# Nanobody substitutions against the toxin RelE

The target is the addiction module toxin RelE from Cytophagales.

Target sequence: MAKEVRWTKVSIVDRFDIYNYWIERTKSEEFSIKLDLLFVQAASLISDFPEIGMESEVPGIRIKIVKNYKIFYLNNEDNIQILRVWDAKQDPKRLIF

Starting nanobody, numbered sequentially along the chain: QVQLQESGGGLVQAGGSLRLSCAVSGITSPPEIMYWYRQAPGKQRELVAIIDVDGWTIYADSAKGRFTISRDNTKNTVYLQMDNLKPEDTAVYYCNAEIRGRRYWGQGTQVTVSS

Predicted starting complex, target first:
Amino acid sequence: MAKEVRWTKVSIVDRFDIYNYWIERTKSEEFSIKLDLLFVQAASLISDFPEIGMESEVPGIRIKIVKNYKIFYLNNEDNIQILRVWDAKQDPKRLIF
Amino acid sequence: QVQLQESGGGLVQAGGSLRLSCAVSGITSPPEIMYWYRQAPGKQRELVAIIDVDGWTIYADSAKGRFTISRDNTKNTVYLQMDNLKPEDTAVYYCNAEIRGRRYWGQGTQVTVSS
């Protein structure tokens, strides 16, 4: 059975920040809406196939790539926990879980 | 089968208030995230507010200080309290629920703010 998906508050903020970034860059919500749907669809895929993402350097945390973004998640006993949605071009030293 | 039904729209004078509701049916647990969007005539749809299952909220700049999103998980209903309404708030308002990585849209409710 597919596991429940839980977005952390930080990951929801990540999605909101990405949404606003692309509104500013494209002067329209169209791309932001489409991109955010891809994040949601990726979370659904992870819930069906929890080991689909690659293992990260942090034990237990896996990464699923969506466009230029990394979705960091944990495969917990009873849920999939989405930790971050991270722009691969950002300084990795700023990434906090 | 997941269904969303908005209600509470209508005609209101500028400076007035309106409360929108969106009831979610066909679900076994509360949606993880619920949203309000709006679409004014001739414009693209825009995000208004977000609320997670624990009641934590995010607002678009256009909504801050005037709109309040809330939810009642016992009724699986999200609300949008809109105060100090302006003619530029005229739009079709849509709710959206995020459930297990899928997003579901309501049909929309019209809000018209007259001067």

All structures and effects described here come from computation, and none is measured by experiment.

## The binder's CDR3

Problem: Binder R103 forms a salt bridge with target D36 and rests against L37 and V40, close to the like-charged R15. What does R103V do?

Solution: The mutant badly underperforms the starting design, which remains the baseline. No reliable bound arrangement emerges. Valine is probably too short to cover this helical surface as the long arginine does.

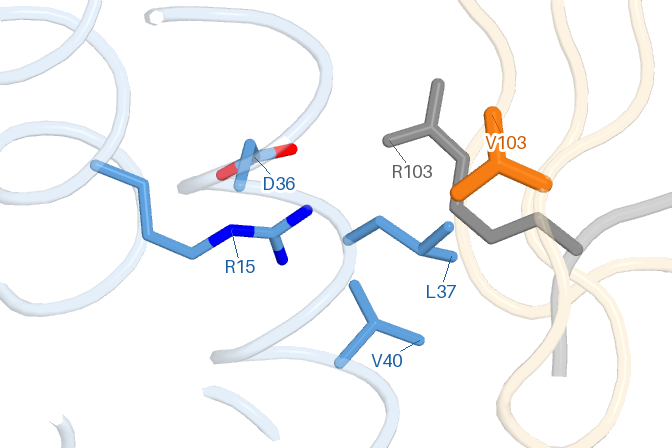
R103V beside target R15, D36, L37 and V40, with the old side chain gray, the new one orange and target residues blue. Each close-up shows one of several predicted models, with close polar atoms joined by dashes; the discussion ignores those that don't recur across predictions.

Problem: Binder R100 touches target A2 and hydrogen-bonds to its backbone. How does R100W compare?

Solution: The modelled interaction gets stronger, and R100W joins the baseline. Tryptophan gives up the hydrogen bond but lies along target A2, K3 and E4. Broad contact with this N-terminal loop seems worth more than one polar link.

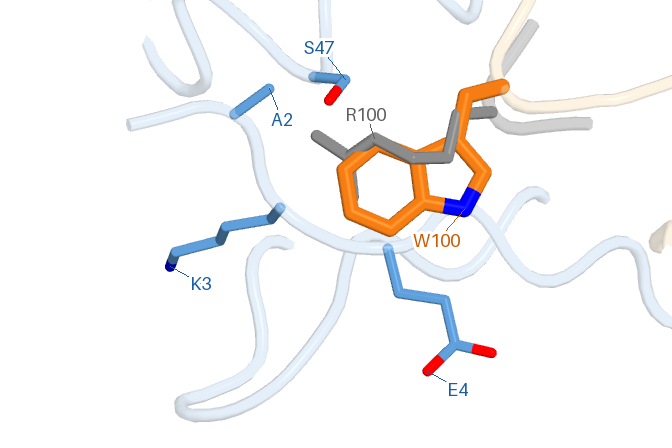
R100W with target A2, K3, E4 and S47.

## CDR2 and the target surface from R6 to F16

Problem: Binder V53 only grazes target R6. What follows from V53Q?

Solution: The mutant is about level in silico and is not kept. The longer glutamine does settle against R6, but this contact apparently adds little.

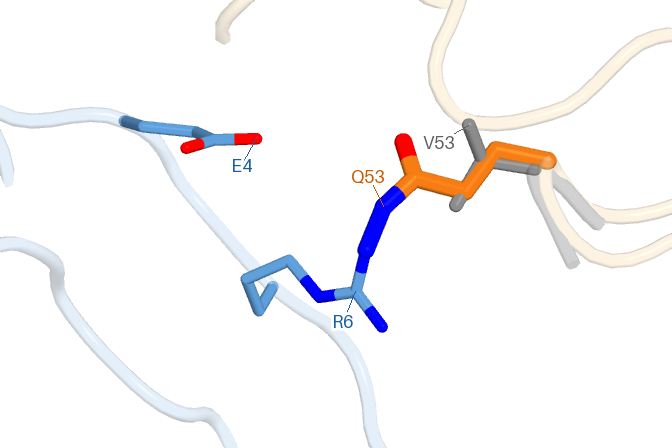
V53Q with target E4 and R6.

Problem: Binder I58 sits against V13 and F16 on a target helix. What is the effect of I58V?

Solution: The modelled interaction gets much weaker, with no dependable placement of the binder, so I58 stays. Valine is only one carbon smaller, which suggests that this hydrophobic patch needs isoleucine's full reach.

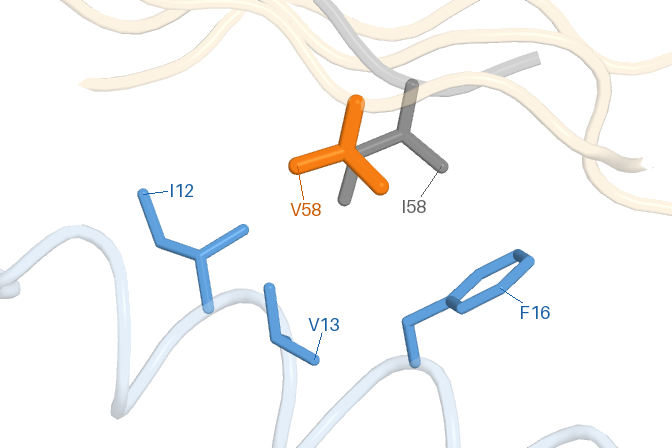
I58V with target I12, V13 and F16.

Problem: Binder I50 makes only marginal contact with target F16. How does I50M fare?

Solution: It underperforms in silico and is dropped. Methionine reaches target I12, while binder Q44, in the framework, loses a hydrogen bond to the backbone of target E29. The longer side chain may shift how the nanobody sits.

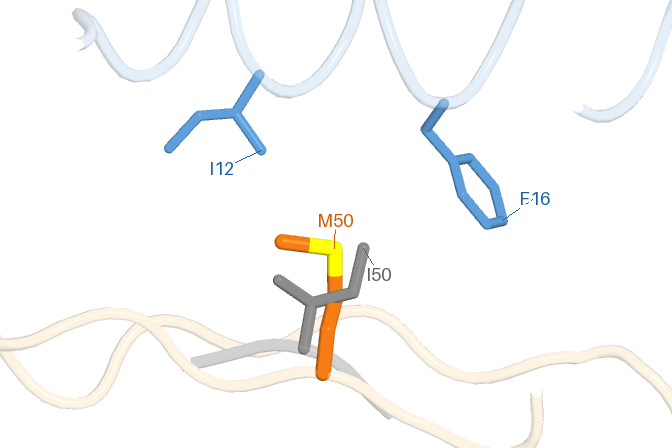
I50M with target I12 and F16.

Problem: I50F puts an aromatic ring in place of the same isoleucine, at the edge of target F16. What happens?

Solution: This mutant underperforms the baseline by a wide margin, so I50 remains. Phenylalanine meets both I12 and F16 of the target, and those contacts alone do not explain the loss. The rigid ring may crowd a space suited to isoleucine.

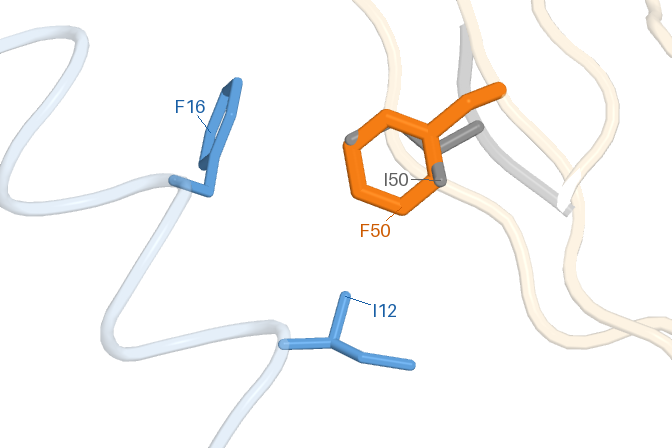
I50F with target I12 and F16.

## Around the target's W7, I12 and R15

Problem: Binder E98, in CDR3, hydrogen-bonds to target W7, forms a salt bridge with R15 and touches V40, though it lies near the like-charged D36. What does E98M do?

Solution: The modelled interaction becomes far weaker, and the substitution is rejected. The binder has no well-defined position on the target. Methionine has similar length but no carboxylate, so losing the links to W7 and R15 likely outweighs any relief of repulsion from D36.

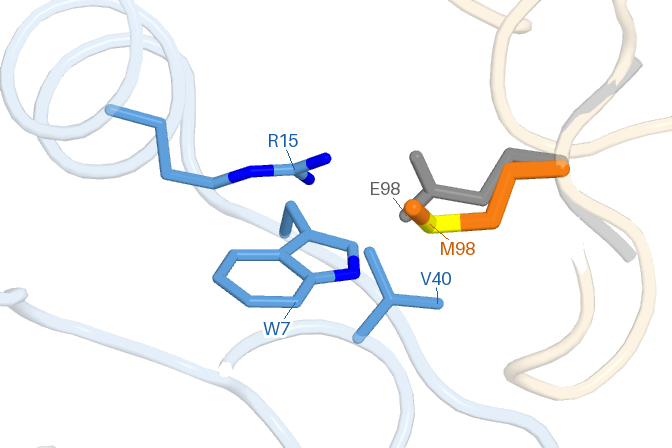
E98M laid onto the earlier design's pose, with target W7, R15 and V40.

Problem: E98L places a branched hydrophobic side chain where the glutamate meets target W7, R15 and V40. How does it compare with the baseline?

Solution: It underperforms heavily in silico, again without a trustworthy complex, and E98 stays. Leucine could suit V40, but it would leave the charge of R15 without this partner.

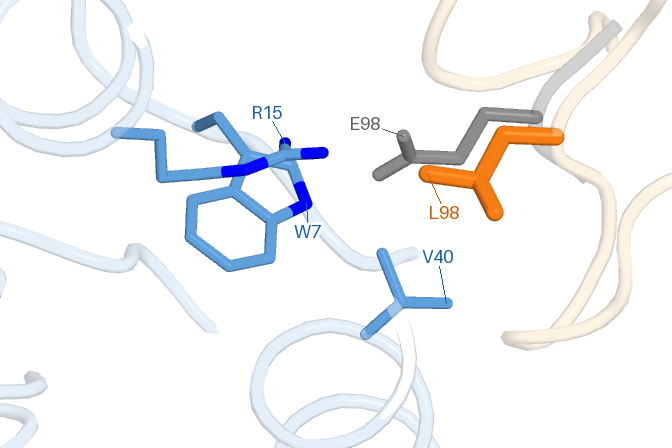
E98L with target W7, R15 and V40.

Problem: Binder W56, in CDR2, covers target K9, I12 and V13. What is the result of W56F?

Solution: The mutant outperforms the baseline in silico, and W56F is carried forward with R100W. Phenylalanine keeps K9 and V13, while binder D52 now touches target I12 and loses its salt bridge to K9. The smaller ring may let CDR2 fit the helix better, although the contacts show no obvious net gain.

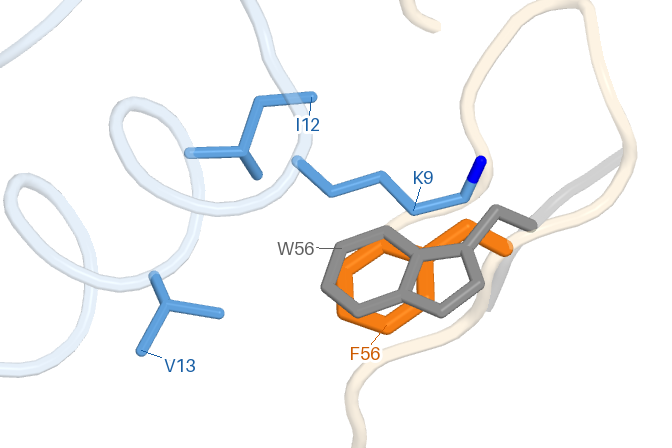
W56F with target K9, I12 and V13.

Problem: Binder E98 still links target W7 and R15 and touches V40. What does the large ring of E98W do there?

Solution: The modelled interaction weakens sharply, and the baseline stands. No convincing bound structure is found. Tryptophan cannot pair with R15 as an acid does, and its bulk may be a further burden.

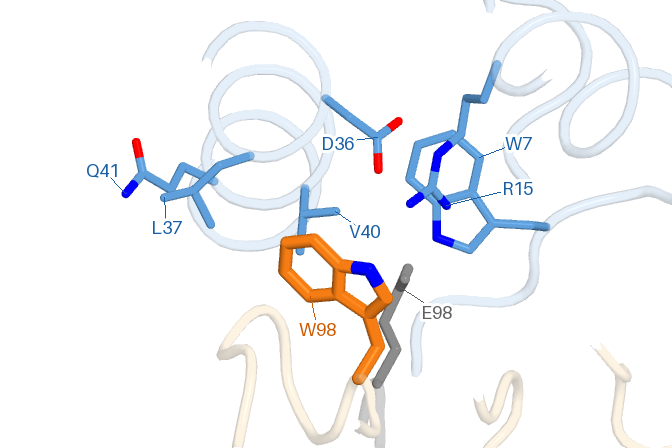
E98W laid onto the earlier design's pose, with target W7, R15, D36, L37, V40 and Q41.

Problem: Binder D52, in CDR2, now rests against target I12. How does D52E, with the same charge and one more methylene, fare?

Solution: It falls far below the baseline in silico and is discarded. The complex cannot be placed with any certainty. Since the charge is unchanged, length is the likely cause, with a longer acid fitting poorly beside the hydrophobic I12.

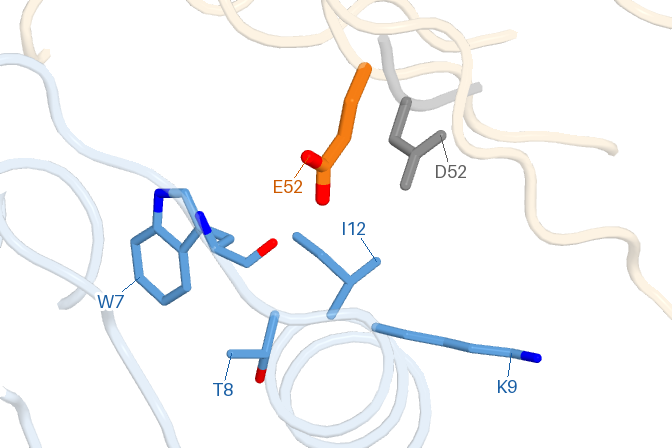
D52E with target W7, T8, K9 and I12.

## CDR3 near the target's R15, D36 and V40

Problem: Binder R103 still pairs with target D36 and lies against L37 and V40, near R15. What does R103I change?

Solution: The modelled interaction is essentially unchanged, so arginine stays. Isoleucine contacts only V40, which shows that the design can do without the D36 salt bridge. Removing a positive charge near R15 may offset the loss. Valine removes that charge too, so isoleucine's extra carbon may matter, though the contacts do not account for so large a gap and the baselines differ.

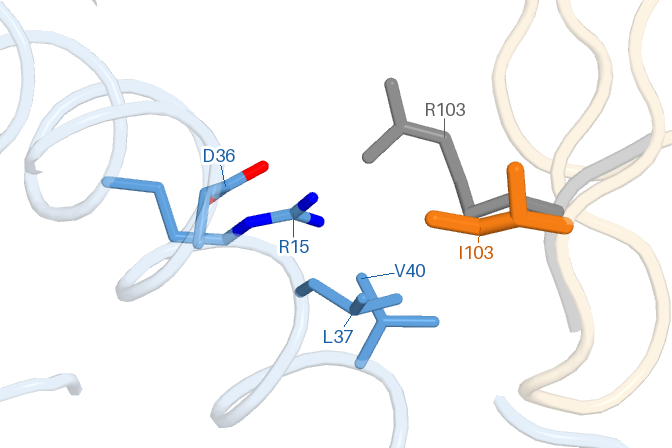
R103I with target R15, D36, L37 and V40.

Problem: E98Q keeps the shape of the glutamate that binds target W7 and R15, but makes it a neutral amide. What happens?

Solution: The mutant underperforms severely in silico, gives no credible bound arrangement and is set aside. Glutamine can still form hydrogen bonds, so this is the clearest sign that the negative charge opposite R15 matters. That reading also fits the methionine, leucine and tryptophan mutants.

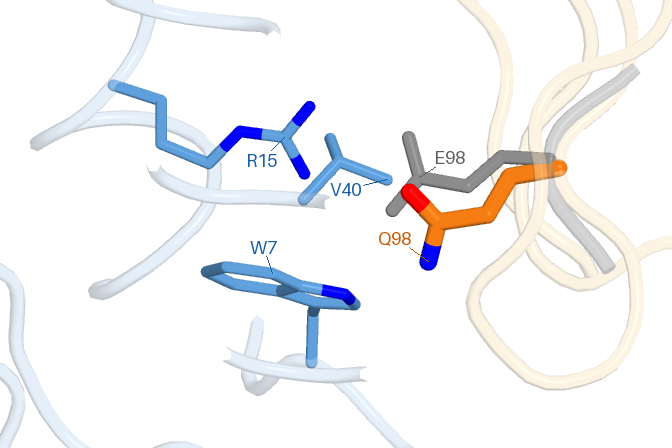
E98Q laid onto the earlier design's pose, with target W7, R15 and V40.

Problem: R103W exchanges the binder arginine that contacts target D36, L37 and V40 for an indole ring. How does it compare?

Solution: The modelled interaction gets stronger, and R103W joins R100W and W56F in the baseline. Tryptophan spans target I33, D36, L37 and V40. In the framework, binder Y37 gains contact with target I33, and binder Q44 touches target E30 and hydrogen-bonds to its backbone, while binder L47 loses its backbone hydrogen bond to target E29. The progression from valine through isoleucine to tryptophan suggests that this largely hydrophobic helix face rewards a large, uncharged side chain.

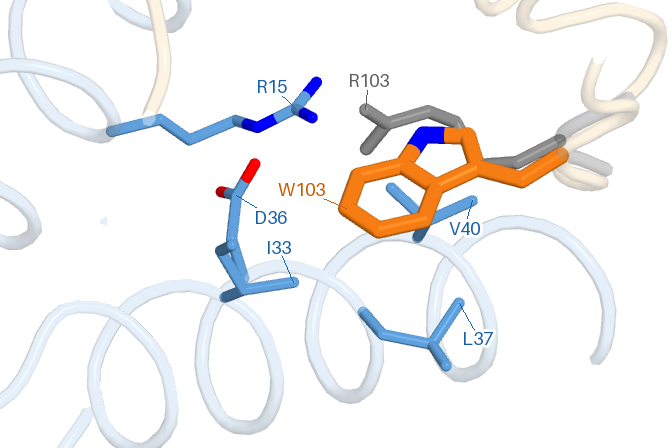
R103W with target R15, I33, D36, L37 and V40.

## CDR1 and CDR2 beside the target's I12

Problem: Binder I50 now brushes target I12 and F16. What does shortening it with I50V do?

Solution: The modelled interaction gets weaker, and I50 is retained. Valine makes no lasting contact with the target, although binder L47 regains its hydrogen bond to target E29 and binder F56 reaches target I12. With larger and smaller replacements both losing ground, isoleucine's shape appears to matter despite its light contact, perhaps by supporting its neighbours.

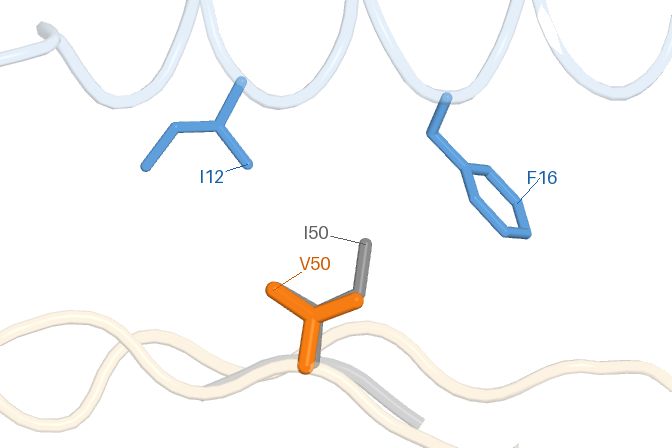
I50V with target I12 and F16.

Problem: Binder I33, in CDR1, nestles against target W7 and I12. What is the effect of its isomer in I33L?

Solution: The mutant roughly matches the baseline in silico and is not adopted. Leucine keeps both contacts, and binder F56 picks up target I12. This spot seems to accept either branching pattern in a hydrophobic side chain of this size.

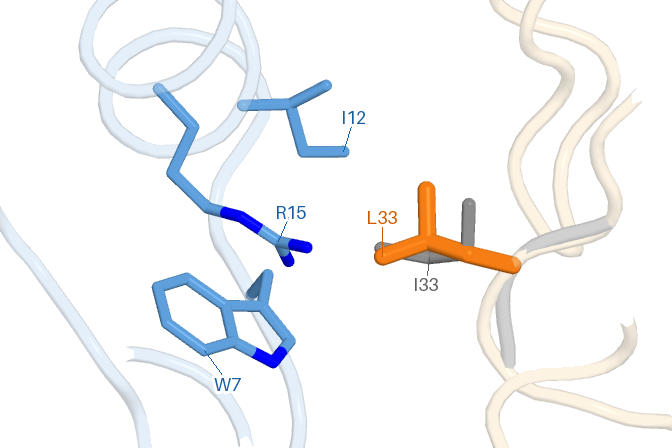
I33L with target W7, I12 and R15.

Problem: Binder F56 lies against target K9 and V13. How does F56L fare?

Solution: It underperforms in silico, so phenylalanine stays. Leucine touches K9 and I12 but loses V13, and a new salt bridge between binder D54 and target R6 does not make up the difference. A single aromatic ring may cover this part of the helix better than either leucine or the bulkier tryptophan.

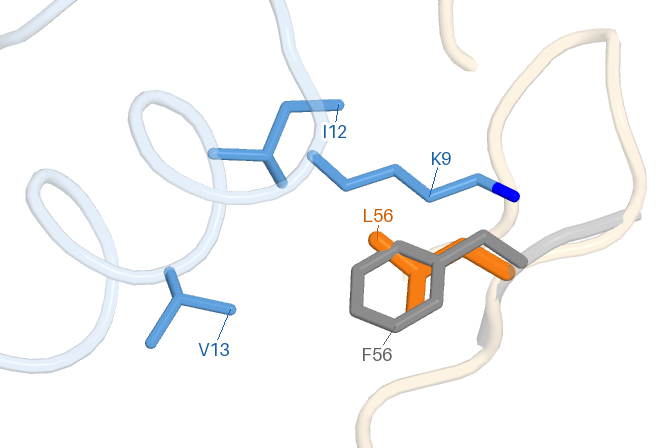
F56L with target K9, I12 and V13.

## The interface as a whole

The best design carries W56F, R100W and R103W. It far outperforms the starting nanobody in silico, and its interface is predicted with confidence.

Final sequence: QVQLQESGGGLVQAGGSLRLSCAVSGITSPPEIMYWYRQAPGKQRELVAIIDVDGFTIYADSAKGRFTISRDNTKNTVYLQMDNLKPEDTAVYYCNAEIWGRWYWGQGTQVTVSS

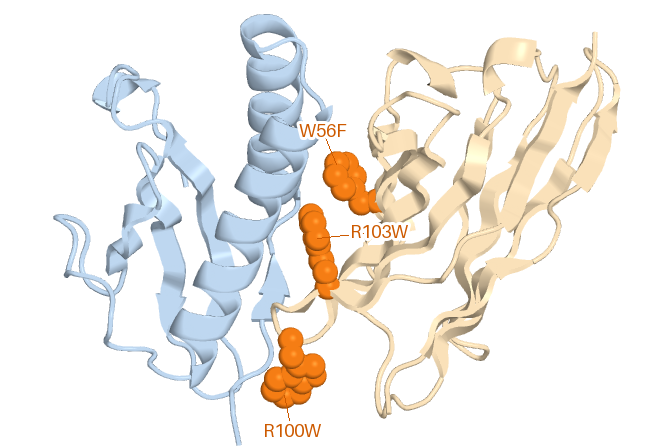
The whole final complex, with the target pale blue, the binder pale orange and the side chains that differ from the start as orange spheres.

The predictions favor a negative charge at binder position 98, where glutamate pairs with target R15 and hydrogen-bonds to W7. They also favor broad aromatic side chains elsewhere in CDR3: tryptophan at 100 against the target's A2 to E4 loop, and at 103 against the helix face of I33, D36, L37 and V40.

Along the target helix bearing K9, I12, V13 and F16, the models prefer a precise fit, with isoleucine at binder positions 50 and 58, the short aspartate at 52 and phenylalanine at 56. Binder position 33 accepts isoleucine or leucine, and 53 accepts valine or glutamine. Binder Y35, Y37, Q44, L47 and D54 also contact the target, but their preferences are untested.

The predictions argue against removing the charge at binder position 98, shrinking 58 or 103 to valine, lengthening the acid at 52, putting leucine at 56, or making 50 either larger or smaller.